Client: Here are the two chains I want to discuss.
Target sequence: MEKLNVYLADLVGAHAKLQNMHWNVVGEHFKMVHEYTETIYRQLYEYIDKVAEYMVMNGKRPFASLKDFAENTTIAQLKSEEYKAGEVVRYSLAIVRALKESAHEIHEETECYLLQGLLEEQIASYSKHIWFLNSMIQPSHR
Starting binder: QLTEKEKEIAFIIKRAAKRMASAIDTYEAASDDDDDEKAIQTFISNLEDAVQNLIKDLTEVLQ

Predicted complex (target, then binder):
């Protein structure tokens, strides 16, 4: 459960970091990156609730305060400043890779099939985002 | 066999390592433009936070 609570804090930290970039992205490709960061953080918002509710159903207390999240997330935050679209894509890729790694670690350690199923759905989504984000980074070779 | 305290210490150290890795990844993802000062200041701030959290967590578990 302690790793799951850190994962919950990381979902919140990642949501906040993506929302910062969503508001503050500038430059070429703005619209696509602005919209895609929103796609990701809205999905993470749903995952936050599912993970927290799983913990409560199992008699555990999820982190719930801003202080708890700030003190427990492993996701490095960004200053509240402007960011170029290329940076935002690279930051988003690092975030989603970290979330996938954490979800995978918990998935391999738990025997609970409900938690395994929950994390498998999240891992599949992270894998698709990583494919998309990597494709955005790759230069055209034509 | 590991005691519960030793398991908690290992968890604390692993979390600190993840924070430092995320700070490094964030620094490496930053633009190469003339914003080096901004990227470096963010990196130092994130490392300082990771170290302060590590000290706090270890102090609490070792009391």
């Amino acid at each position: 459960m302690e790793k799951l609570n850190v994962y919950l804090a990381d979902l919140v930290g990642a949501h906040a970091k993506l929302q910062n970039m969503h508001w503050n992205v500038v430059g070429e490709h703005f619209k696509m990156v602005h919209e895609y960061t929103e796609t990701i953080y809205r999905q993470l918002y749903e995952y936050i609730d599912k993970v927290a509710e799983y913990m409560v159903m199992n008699g555990k207390r999820p982190f719930a305060s801003l202080k708890d999240f700030a003190e427990n997330t492993t996701i490095a935050q960004l200053k509240s400043e402007e960011y170029k679209a290329g940076e935002v894509v690279r930051y988003s890729l690092a975030i989603v890779r970290a979330l996938k790694e954490s979800a995978h670690e918990i998935h391999e350690e738990t025997e609970c099939y409900l938690l395994q199923g929950l994390l498998e759905e999240q891992i599949a989504s992270y894998s698709k985002h990583i494919w998309f984000l990597n494709s955005m980074i790759q230069p055209s070779h034509r | 066999q590991l005691t519960e305290k030793e398991k908690e210490i290992a968890f604390i150290i692993k979390r600190a390592a993840k924070r430092m890795a995320s700070a490094i990844d964030t620094y490496e993802a930053a633009s190469d433009d003339d914003d080096d000062e901004k990227a470096i200041q963010t990196f130092i701030s994130n490392l300082e936070d990771a170290v302060q959290n590590l000290i706090k967590d270890l102090t609490e578990v070792l009391q």
What is the target, and how does the binder sit on it?

Consultant: The target is the DNA starvation/stationary phase protection protein from Eubacteriales, possibly one domain of it. The binder is a 63-residue minibinder with two helices joined by a loop. The structures, and every gain, loss or tie we discuss, are computational estimates, not measurements.

In the starting model, binder helix 1 does most of the work. Phe11 lies against target Glu2, Lys3 and Val6. Lys18 forms a salt bridge with target Glu105, and the Arg19 side chain hydrogen-bonds to the target backbone at Glu71, Asn72 and Thr73. Thr26 reaches target Lys17, while Ala29 rests on Arg90 and Tyr91. On helix 2, Lys38 pairs with target Glu81, Asn46 bonds to the backbone of Gln77, and Lys56 pairs with Glu71.

Each step mutates the template, meaning the best design so far. A step replaces the template only if it ranks better.

Client: Start with Ala29Trp/Ala30Asn/Asn46Asp. The first two are neighbours on helix 1, the third is on helix 2.

Consultant: This step ranks far worse than the template. Ala29 was resting on target Arg90 and Tyr91, with its own backbone bonded to Arg90; Ala30 made only light contact nearby, and Asn46 held the Gln77 backbone. The mutant has no reliably placed pose, so its new contacts can't be read. Trp is much larger than Ala and may not fit at 29, but the three mutations are not separated.

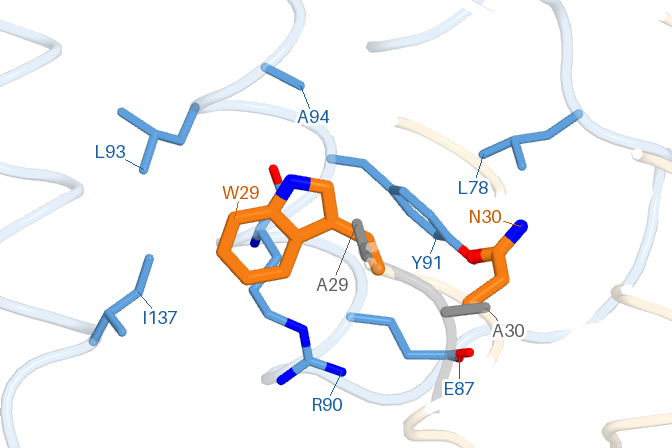
Ala29Trp/Ala30Asn laid onto the earlier design's pose, old side chains gray, new ones orange, and target Leu78, Glu87, Arg90, Tyr91, Leu93, Ala94 and Ile137 blue. Each close-up shows one of several predicted models, with close polar atoms joined by dashes; the description keeps to bonds found in a majority of the models.

Client: And Phe11Ala/Thr26Val, both on helix 1?

Consultant: Computed binding goes down sharply. Phe11 covered target Glu2, Lys3 and Val6, and Thr26 hydrogen-bonded to Lys17 while touching Leu78 and Tyr91. Again the model offers no dependable pose. A plausible reason is that Ala is too small to replace the Phe surface, though Val26 also gives up a polar group and could share the blame.

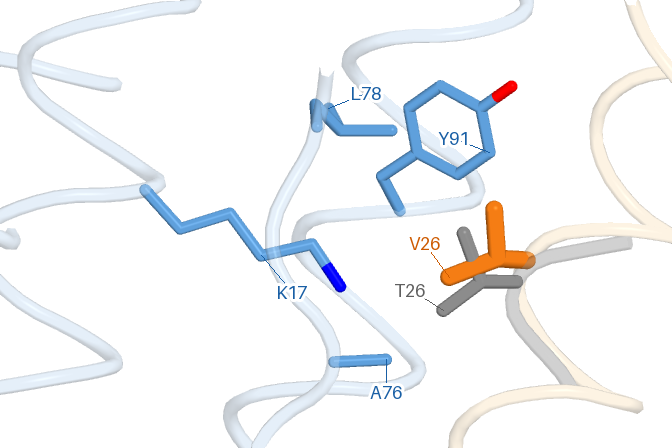
Thr26Val, with target Lys17, Ala76, Leu78 and Tyr91.

Client: Next, Ser31Thr/Asn46Ser/Asn53Arg: one at the end of helix 1, two on helix 2.

Consultant: It scores below the template in the predictions. Arg53 gains something: its side chain bonds to the target backbone at Ala70 and Glu71. Elsewhere contacts thin out. Residue 31 loses its backbone bond to Glu87, Ser46 only grazes Ala76 and Gln77, and binder Lys56 lets go of Glu71. Those losses probably outweigh what Arg53 adds.

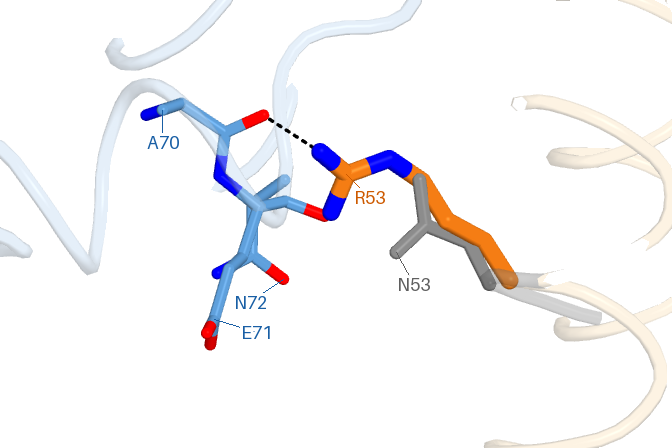
Asn53Arg, with target Ala70, Glu71 and Asn72.

Client: What about Lys18Glu/Arg19Tyr/Thr42Glu?

Consultant: This one is predicted to bind worse. Lys18 paired with target Glu105; Glu18 puts a negative charge beside that same negative residue. Tyr19 touches Thr74, Ile75 and Ala76 but gives up Arg19's bonds to the target backbone. Glu42, on helix 2, finds Lys79 and Tyr83, yet also sits near Glu81. The charge reversal at 18 is a likely contributor, not a proven one.

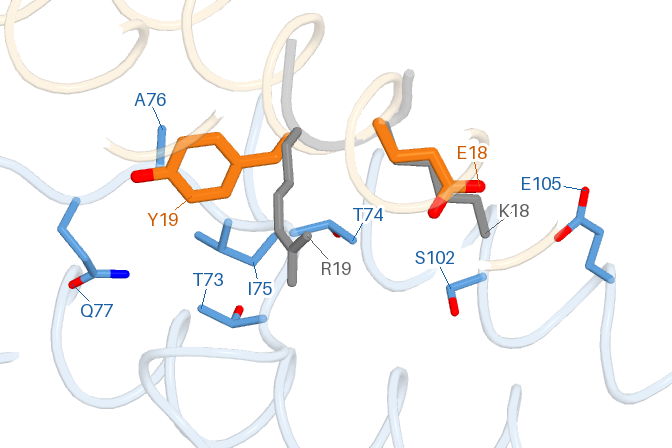
Lys18Glu/Arg19Tyr, with target Thr73, Thr74, Ile75, Ala76, Gln77, Ser102 and Glu105.

Client: Thr26Asp/Val61Ala? Residue 61 is near the end of helix 2.

Consultant: Computed binding goes up, and both mutations enter the template. Thr26 had a hydrogen bond to target Lys17; Asp26 has a salt bridge to it and still touches Tyr91, though not Leu78. Residue 61 has no steady target contact before or after. The gain comes even though Asn46 loses its bond to Gln77. Opposite charges meeting at Lys17 are the likeliest reason, with Val61Ala's share unknown.

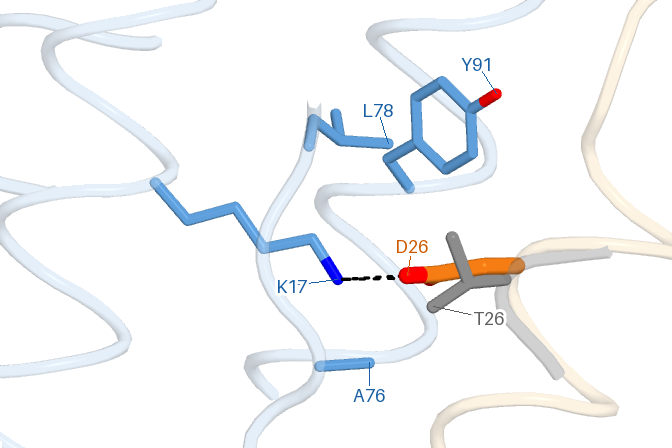
Thr26Asp, with target Lys17, Ala76, Leu78 and Tyr91.

Client: From that template, Ala29Ile/Asn46Gln/Asn53Lys.

Consultant: The new version ranks better and becomes the template. Ile29 covers target Glu87 as well as Arg90 and Tyr91, where Ala29 reached only the last two. Gln46 restores a side-chain bond to the Gln77 backbone, and Lys53 settles against Glu71. Ile's larger nonpolar surface may help, but the step can't divide credit among the three.

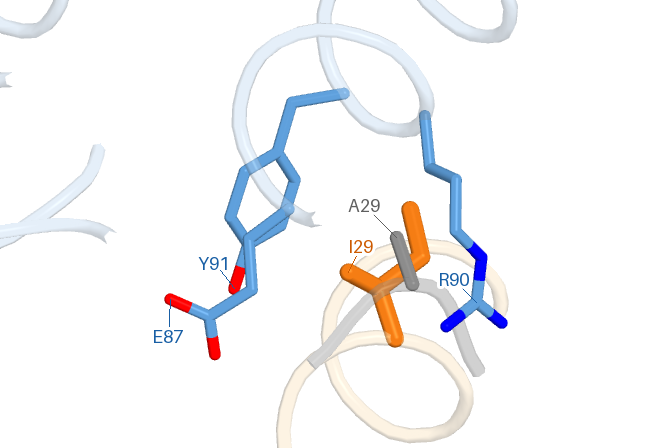
Ala29Ile, with target Glu87, Arg90 and Tyr91.

Client: Now Phe11Tyr/Arg15Val/Lys38Glu.

Consultant: It is predicted to stabilize the complex, so all three mutations are kept. Tyr11 still covers target Lys3 and Val6 but leaves Glu2. Val15 only brushes Val6 and Thr74, where Arg15 packed firmly and bonded to Asn72. Glu38 trades a salt bridge with Glu81 for one with Lys79, and now sits near Glu81's like charge. On balance these contacts don't explain the gain.

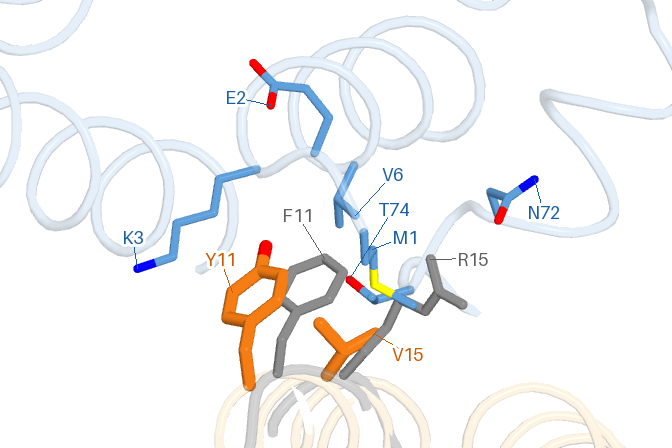
Phe11Tyr/Arg15Val, with target Met1, Glu2, Lys3, Val6, Asn72 and Thr74.

Client: Does Tyr11Gln/Glu28Gln/Ala30Val, all on helix 1, change much?

Consultant: It does: the mutant scores below the template by prediction. Gln11 keeps Lys3 but loses Val6. Gln28 no longer touches Arg90, and Val30 adds only a light brush with Glu87. Binder Asp32 also loses its salt bridge with Arg90. Less negative charge around Arg90 may be part of the cause.

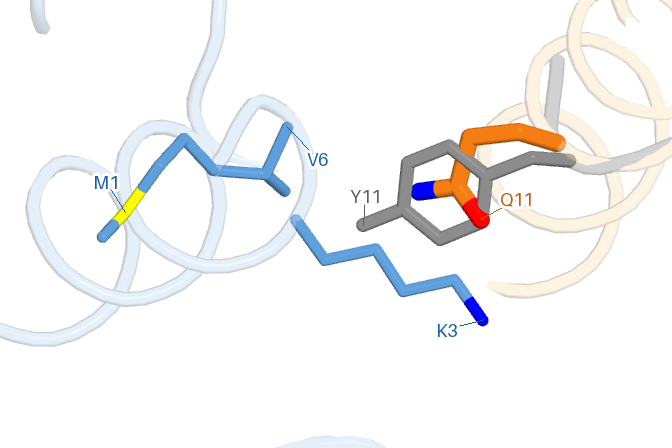
Tyr11Gln, with target Met1, Lys3 and Val6.

Client: Then Lys14Arg/Asp26Leu/Thr42Trp.

Consultant: Predicted binding is worse, despite plenty of new contact. Leu26 packs against target Ala76 and Leu78, and Trp42 reaches Gln77, Leu78 and Lys79. In exchange, Asp26's salt bridge with Lys17 disappears, and Arg14 sits near Lys3 instead of pairing with Glu105 as Lys14 did. Nonpolar Leu can't answer the charge on Lys17, which probably matters here.

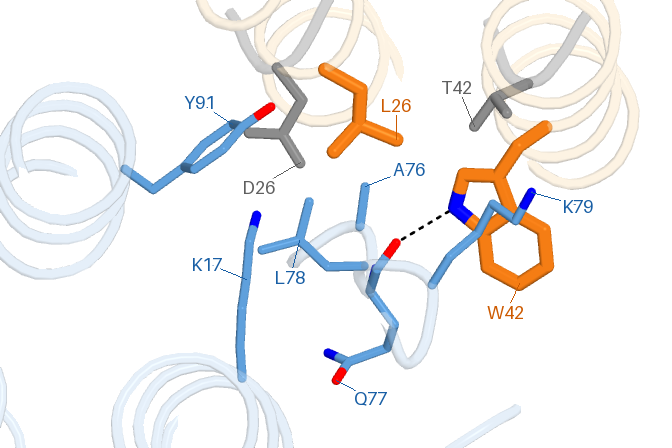
Asp26Leu/Thr42Trp, with target Lys17, Ala76, Gln77, Leu78, Lys79 and Tyr91.

Client: Glu8Trp/Ile29Phe/Thr42Asp?

Consultant: This combination ranks worse. Trp8 gains target Met1 and Glu2, and Asp42 gains a salt bridge with Lys79. Phe29, however, keeps Arg90 and Tyr91 while losing Glu87. Binder Lys18 also drops its bond to Ser102, and Asp32 its pairing with Arg90. The flat ring of Phe may suit this spot less well than Ile, but the step doesn't isolate it.

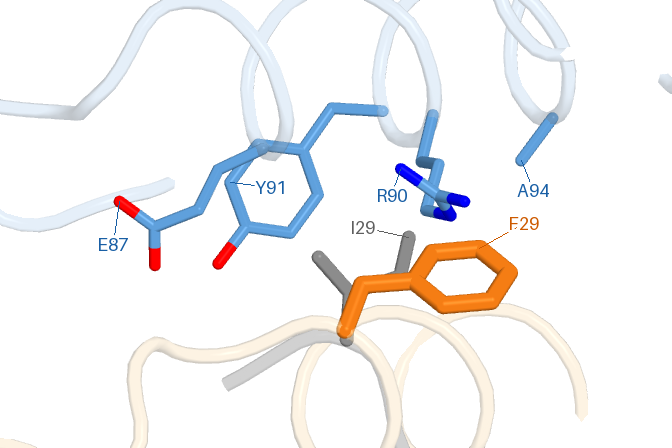
Ile29Phe, with target Glu87, Arg90, Tyr91 and Ala94.

Client: Tyr11Gln again, this time as Tyr11Gln/Lys14Asn.

Consultant: Computed binding is essentially unchanged, so the template stays. Gln11 still covers target Lys3 but not Val6, while Val15 now packs on Val6. Asn14 only skims Lys3 and Glu105, where Lys14 had a salt bridge. Either neither change matters much, or small effects cancel.

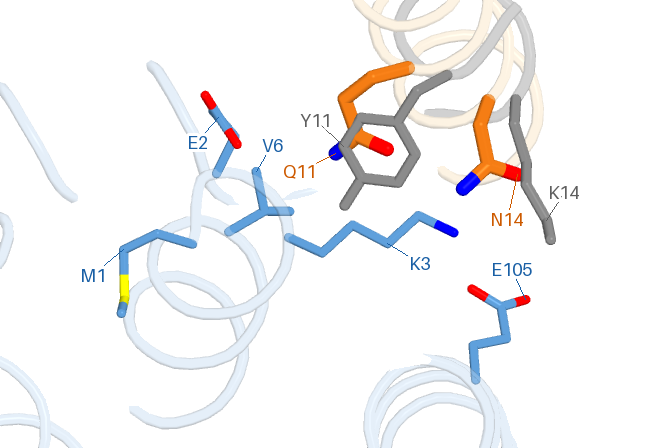
Tyr11Gln/Lys14Asn, with target Met1, Glu2, Lys3, Val6 and Glu105.

Client: How does Lys18Thr/Glu28Gln/Ile29Met fare?

Consultant: Far worse than the template, according to the predictions. Lys18 touched target Thr74, bonded to Ser102 and paired with Glu105; Thr18 keeps only Thr74. Met29 loses Glu87, Gln28 has no steady contact, and Asp32 again releases Arg90. The missing positive charge opposite Glu105 is a reasonable suspect, though Met29 may contribute.

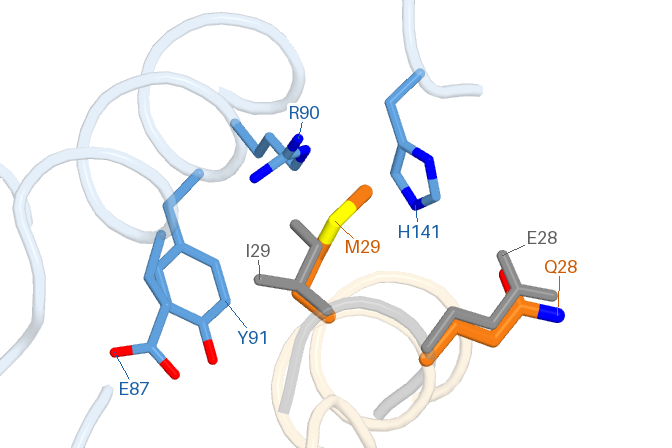
Glu28Gln/Ile29Met, with target Glu87, Arg90, Tyr91 and His141.

Client: Ile12Glu/Asp26Tyr/Glu38Asp?

Consultant: It is predicted to destabilize the complex. Tyr26 rests on target Leu78 and Tyr91, but Asp26's salt bridge with Lys17 is gone. Asp38 pairs with Lys79 just as Glu38 did, and Glu12 merely brushes Met1. Gln46 also loses the Gln77 backbone. Losing the charge at 26 is the most visible change, so it is the likelier cause.

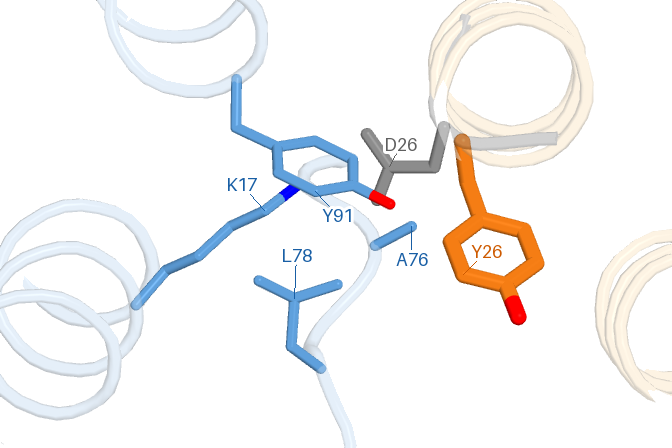
Asp26Tyr, with target Lys17, Ala76, Leu78 and Tyr91.

Client: Lys14Arg/Glu38Ala removes a charge on helix 2 and swaps one on helix 1.

Consultant: The prediction is a tie, and the template is retained. Arg14 only grazes target Glu105, and Ala38 touches nothing steadily, so the salt bridges to Glu105 and Lys79 both vanish without visible cost. Glu38 also sat near like-charged Glu81, so removing it may bring some relief as well as a loss.

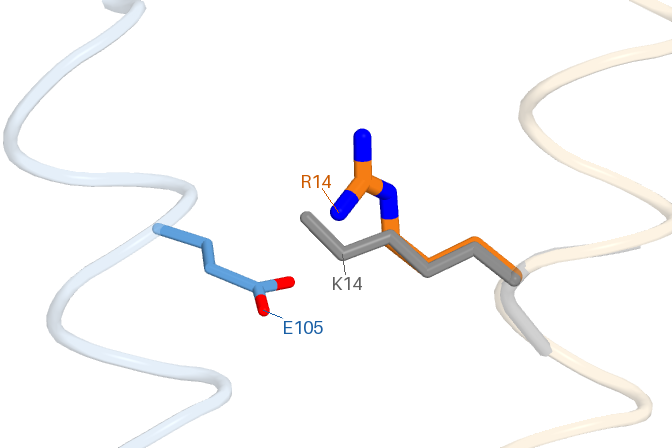
Lys14Arg, with target Glu105.

Client: Lys18Tyr/Ile29Asn?

Consultant: Computed binding goes down by a wide margin. Tyr18 hydrogen-bonds to target Glu101 and Glu105 but lacks Lys18's positive charge and its bond to Ser102. Asn29 still touches Arg90 and Tyr91, and its backbone bonds to Arg90, yet Glu87 is lost. Polar Asn offers less nonpolar surface than Ile, a plausible handicap alongside the change at 18.

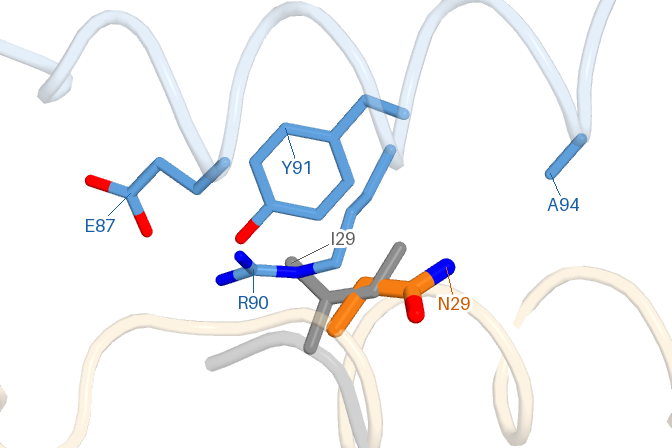
Ile29Asn, with target Glu87, Arg90, Tyr91 and Ala94.

Client: Next, Arg19Gln/Asp26Gln/Glu38Lys.

Consultant: The predictions rank it far worse, and the binder's pose shifts. Gln19 keeps a bond to the Thr73 backbone but loses the one at Asn72. Gln26 still hydrogen-bonds to target Lys17, without a charge to offer it. Lys38 gains salt bridges with Glu81 and Glu87, which evidently don't rescue the design. Losing charge at both 19 and 26 may explain the drop.

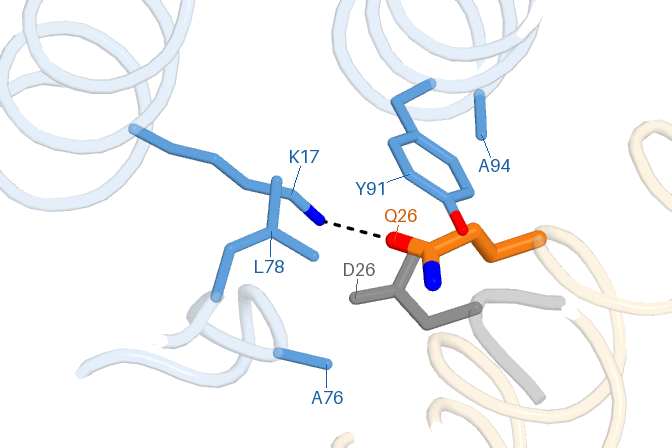
Asp26Gln, with target Lys17, Ala76, Leu78, Tyr91 and Ala94.

Client: And Glu8Tyr/Asp26Ser/Glu38Asp?

Consultant: Another large predicted drop. Ser26 is small and neutral, and only grazes target Lys17, Ala76 and Tyr91. Tyr8 barely meets Glu2, and Asp38 has no steady contact. Since emptying position 38 came at no visible cost alongside Lys14Arg, Ser26 looks the stronger suspect, though Tyr8 isn't cleared.

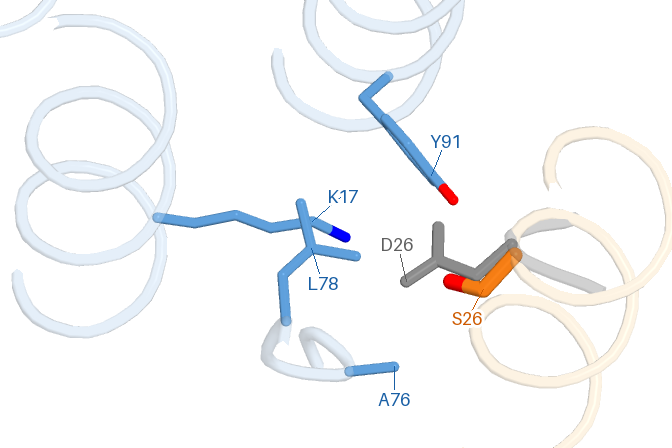
Asp26Ser, with target Lys17, Ala76, Leu78 and Tyr91.

Client: Tyr11Trp/Ile12Phe/Asp26Val?

Consultant: The mutant is predicted to bind worse. Trp11 covers the same target residues as Tyr11, Lys3 and Val6, and residue 12 has no steady contact either way. Val26 touches Leu78 and Tyr91 but abandons Lys17. The lost salt bridge is again the clearest difference.

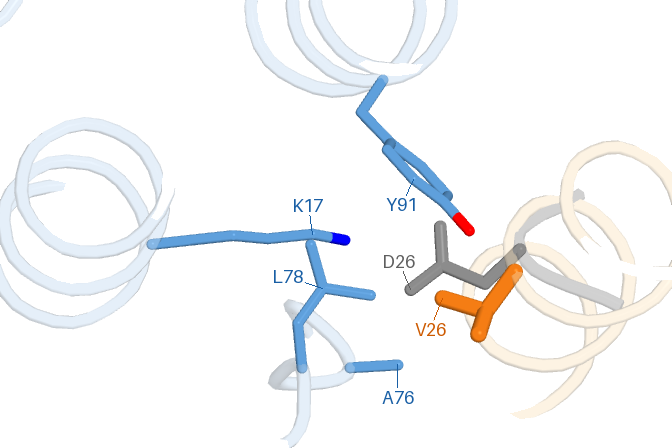
Asp26Val, with target Lys17, Ala76, Leu78 and Tyr91.

Client: Finally, Ile29Phe/Asp57Ile.

Consultant: It ranks far below the template. Phe29 keeps target Arg90 and Tyr91 but loses Glu87, while binder Asp32 lets go of Arg90 and Lys18 of Ser102. Residue 57, on helix 2, has no steady contact before or after, so the contacts can't say what Asp57Ile contributes. Phe29 is a poor fit by inference only.

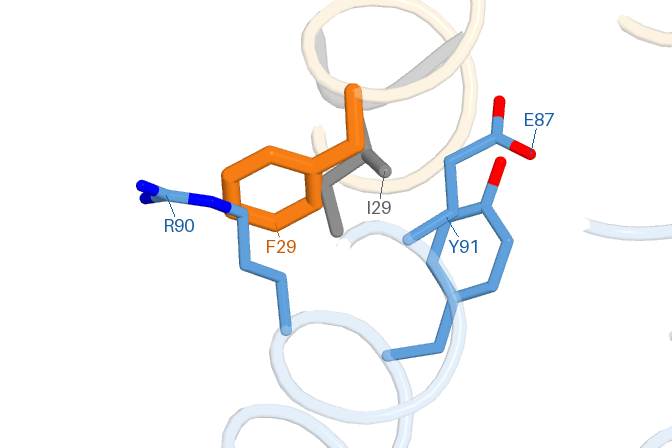
Ile29Phe, with target Glu87, Arg90 and Tyr91.

Client: So which design leads?

Consultant: The template that gained Phe11Tyr/Arg15Val/Lys38Glu. It also carries Thr26Asp/Val61Ala and Ala29Ile/Asn46Gln/Asn53Lys, and is predicted to rank far better than the start.
Final binder: QLTEKEKEIAYIIKVAAKRMASAIDDYEIASDDDDDEEAIQTFISQLEDAVQKLIKDLTEALQ

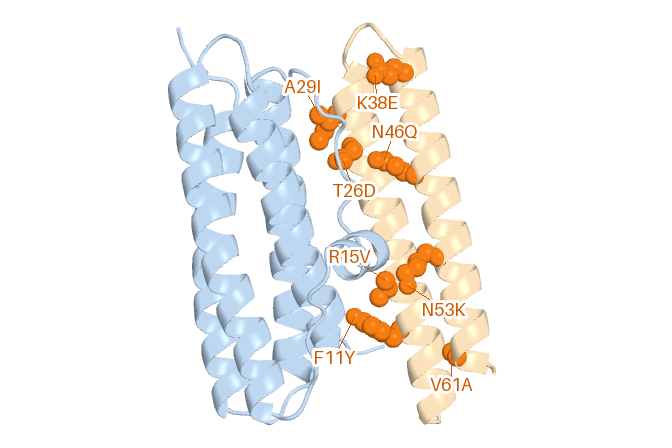
The whole final complex, target pale blue and binder pale orange, with side chains that differ from the start as orange spheres.

Client: What does this target want from a binder?

Consultant: The predictions favor a helix 1 that matches the target's charges and fills one nonpolar patch. Most mutations came in groups, so these are leanings, not proofs.

At 26, they favor Asp facing target Lys17. Leu, Tyr, Val, Gln and Ser all rank lower there, even when they add contacts or keep a hydrogen bond. At 29, a mid-sized, branched nonpolar side chain, Ile, does best over Glu87, Arg90 and Tyr91; Phe, Met and Asn each lose Glu87 and rank lower.

At 18, Lys suits Glu105 and Ser102, and Glu, Thr and Tyr all accompany losses. At 19, Arg is worth keeping for its hold on the target backbone around Asn72 and Thr73. At 46, Gln is favored for reaching the Gln77 backbone, while Asp and Ser appear only in losing steps.

Other positions are looser. Tyr11 suits Lys3 and Val6, but Gln ties in one step. Lys14 and Glu38 can both change without predicted loss, so a salt bridge is not automatically valuable.

What to avoid, then, is trading the charge at 26 or 18 for extra surface, putting Glu at 18 beside Glu105, or counting new contacts as progress without checking which old ones they cost.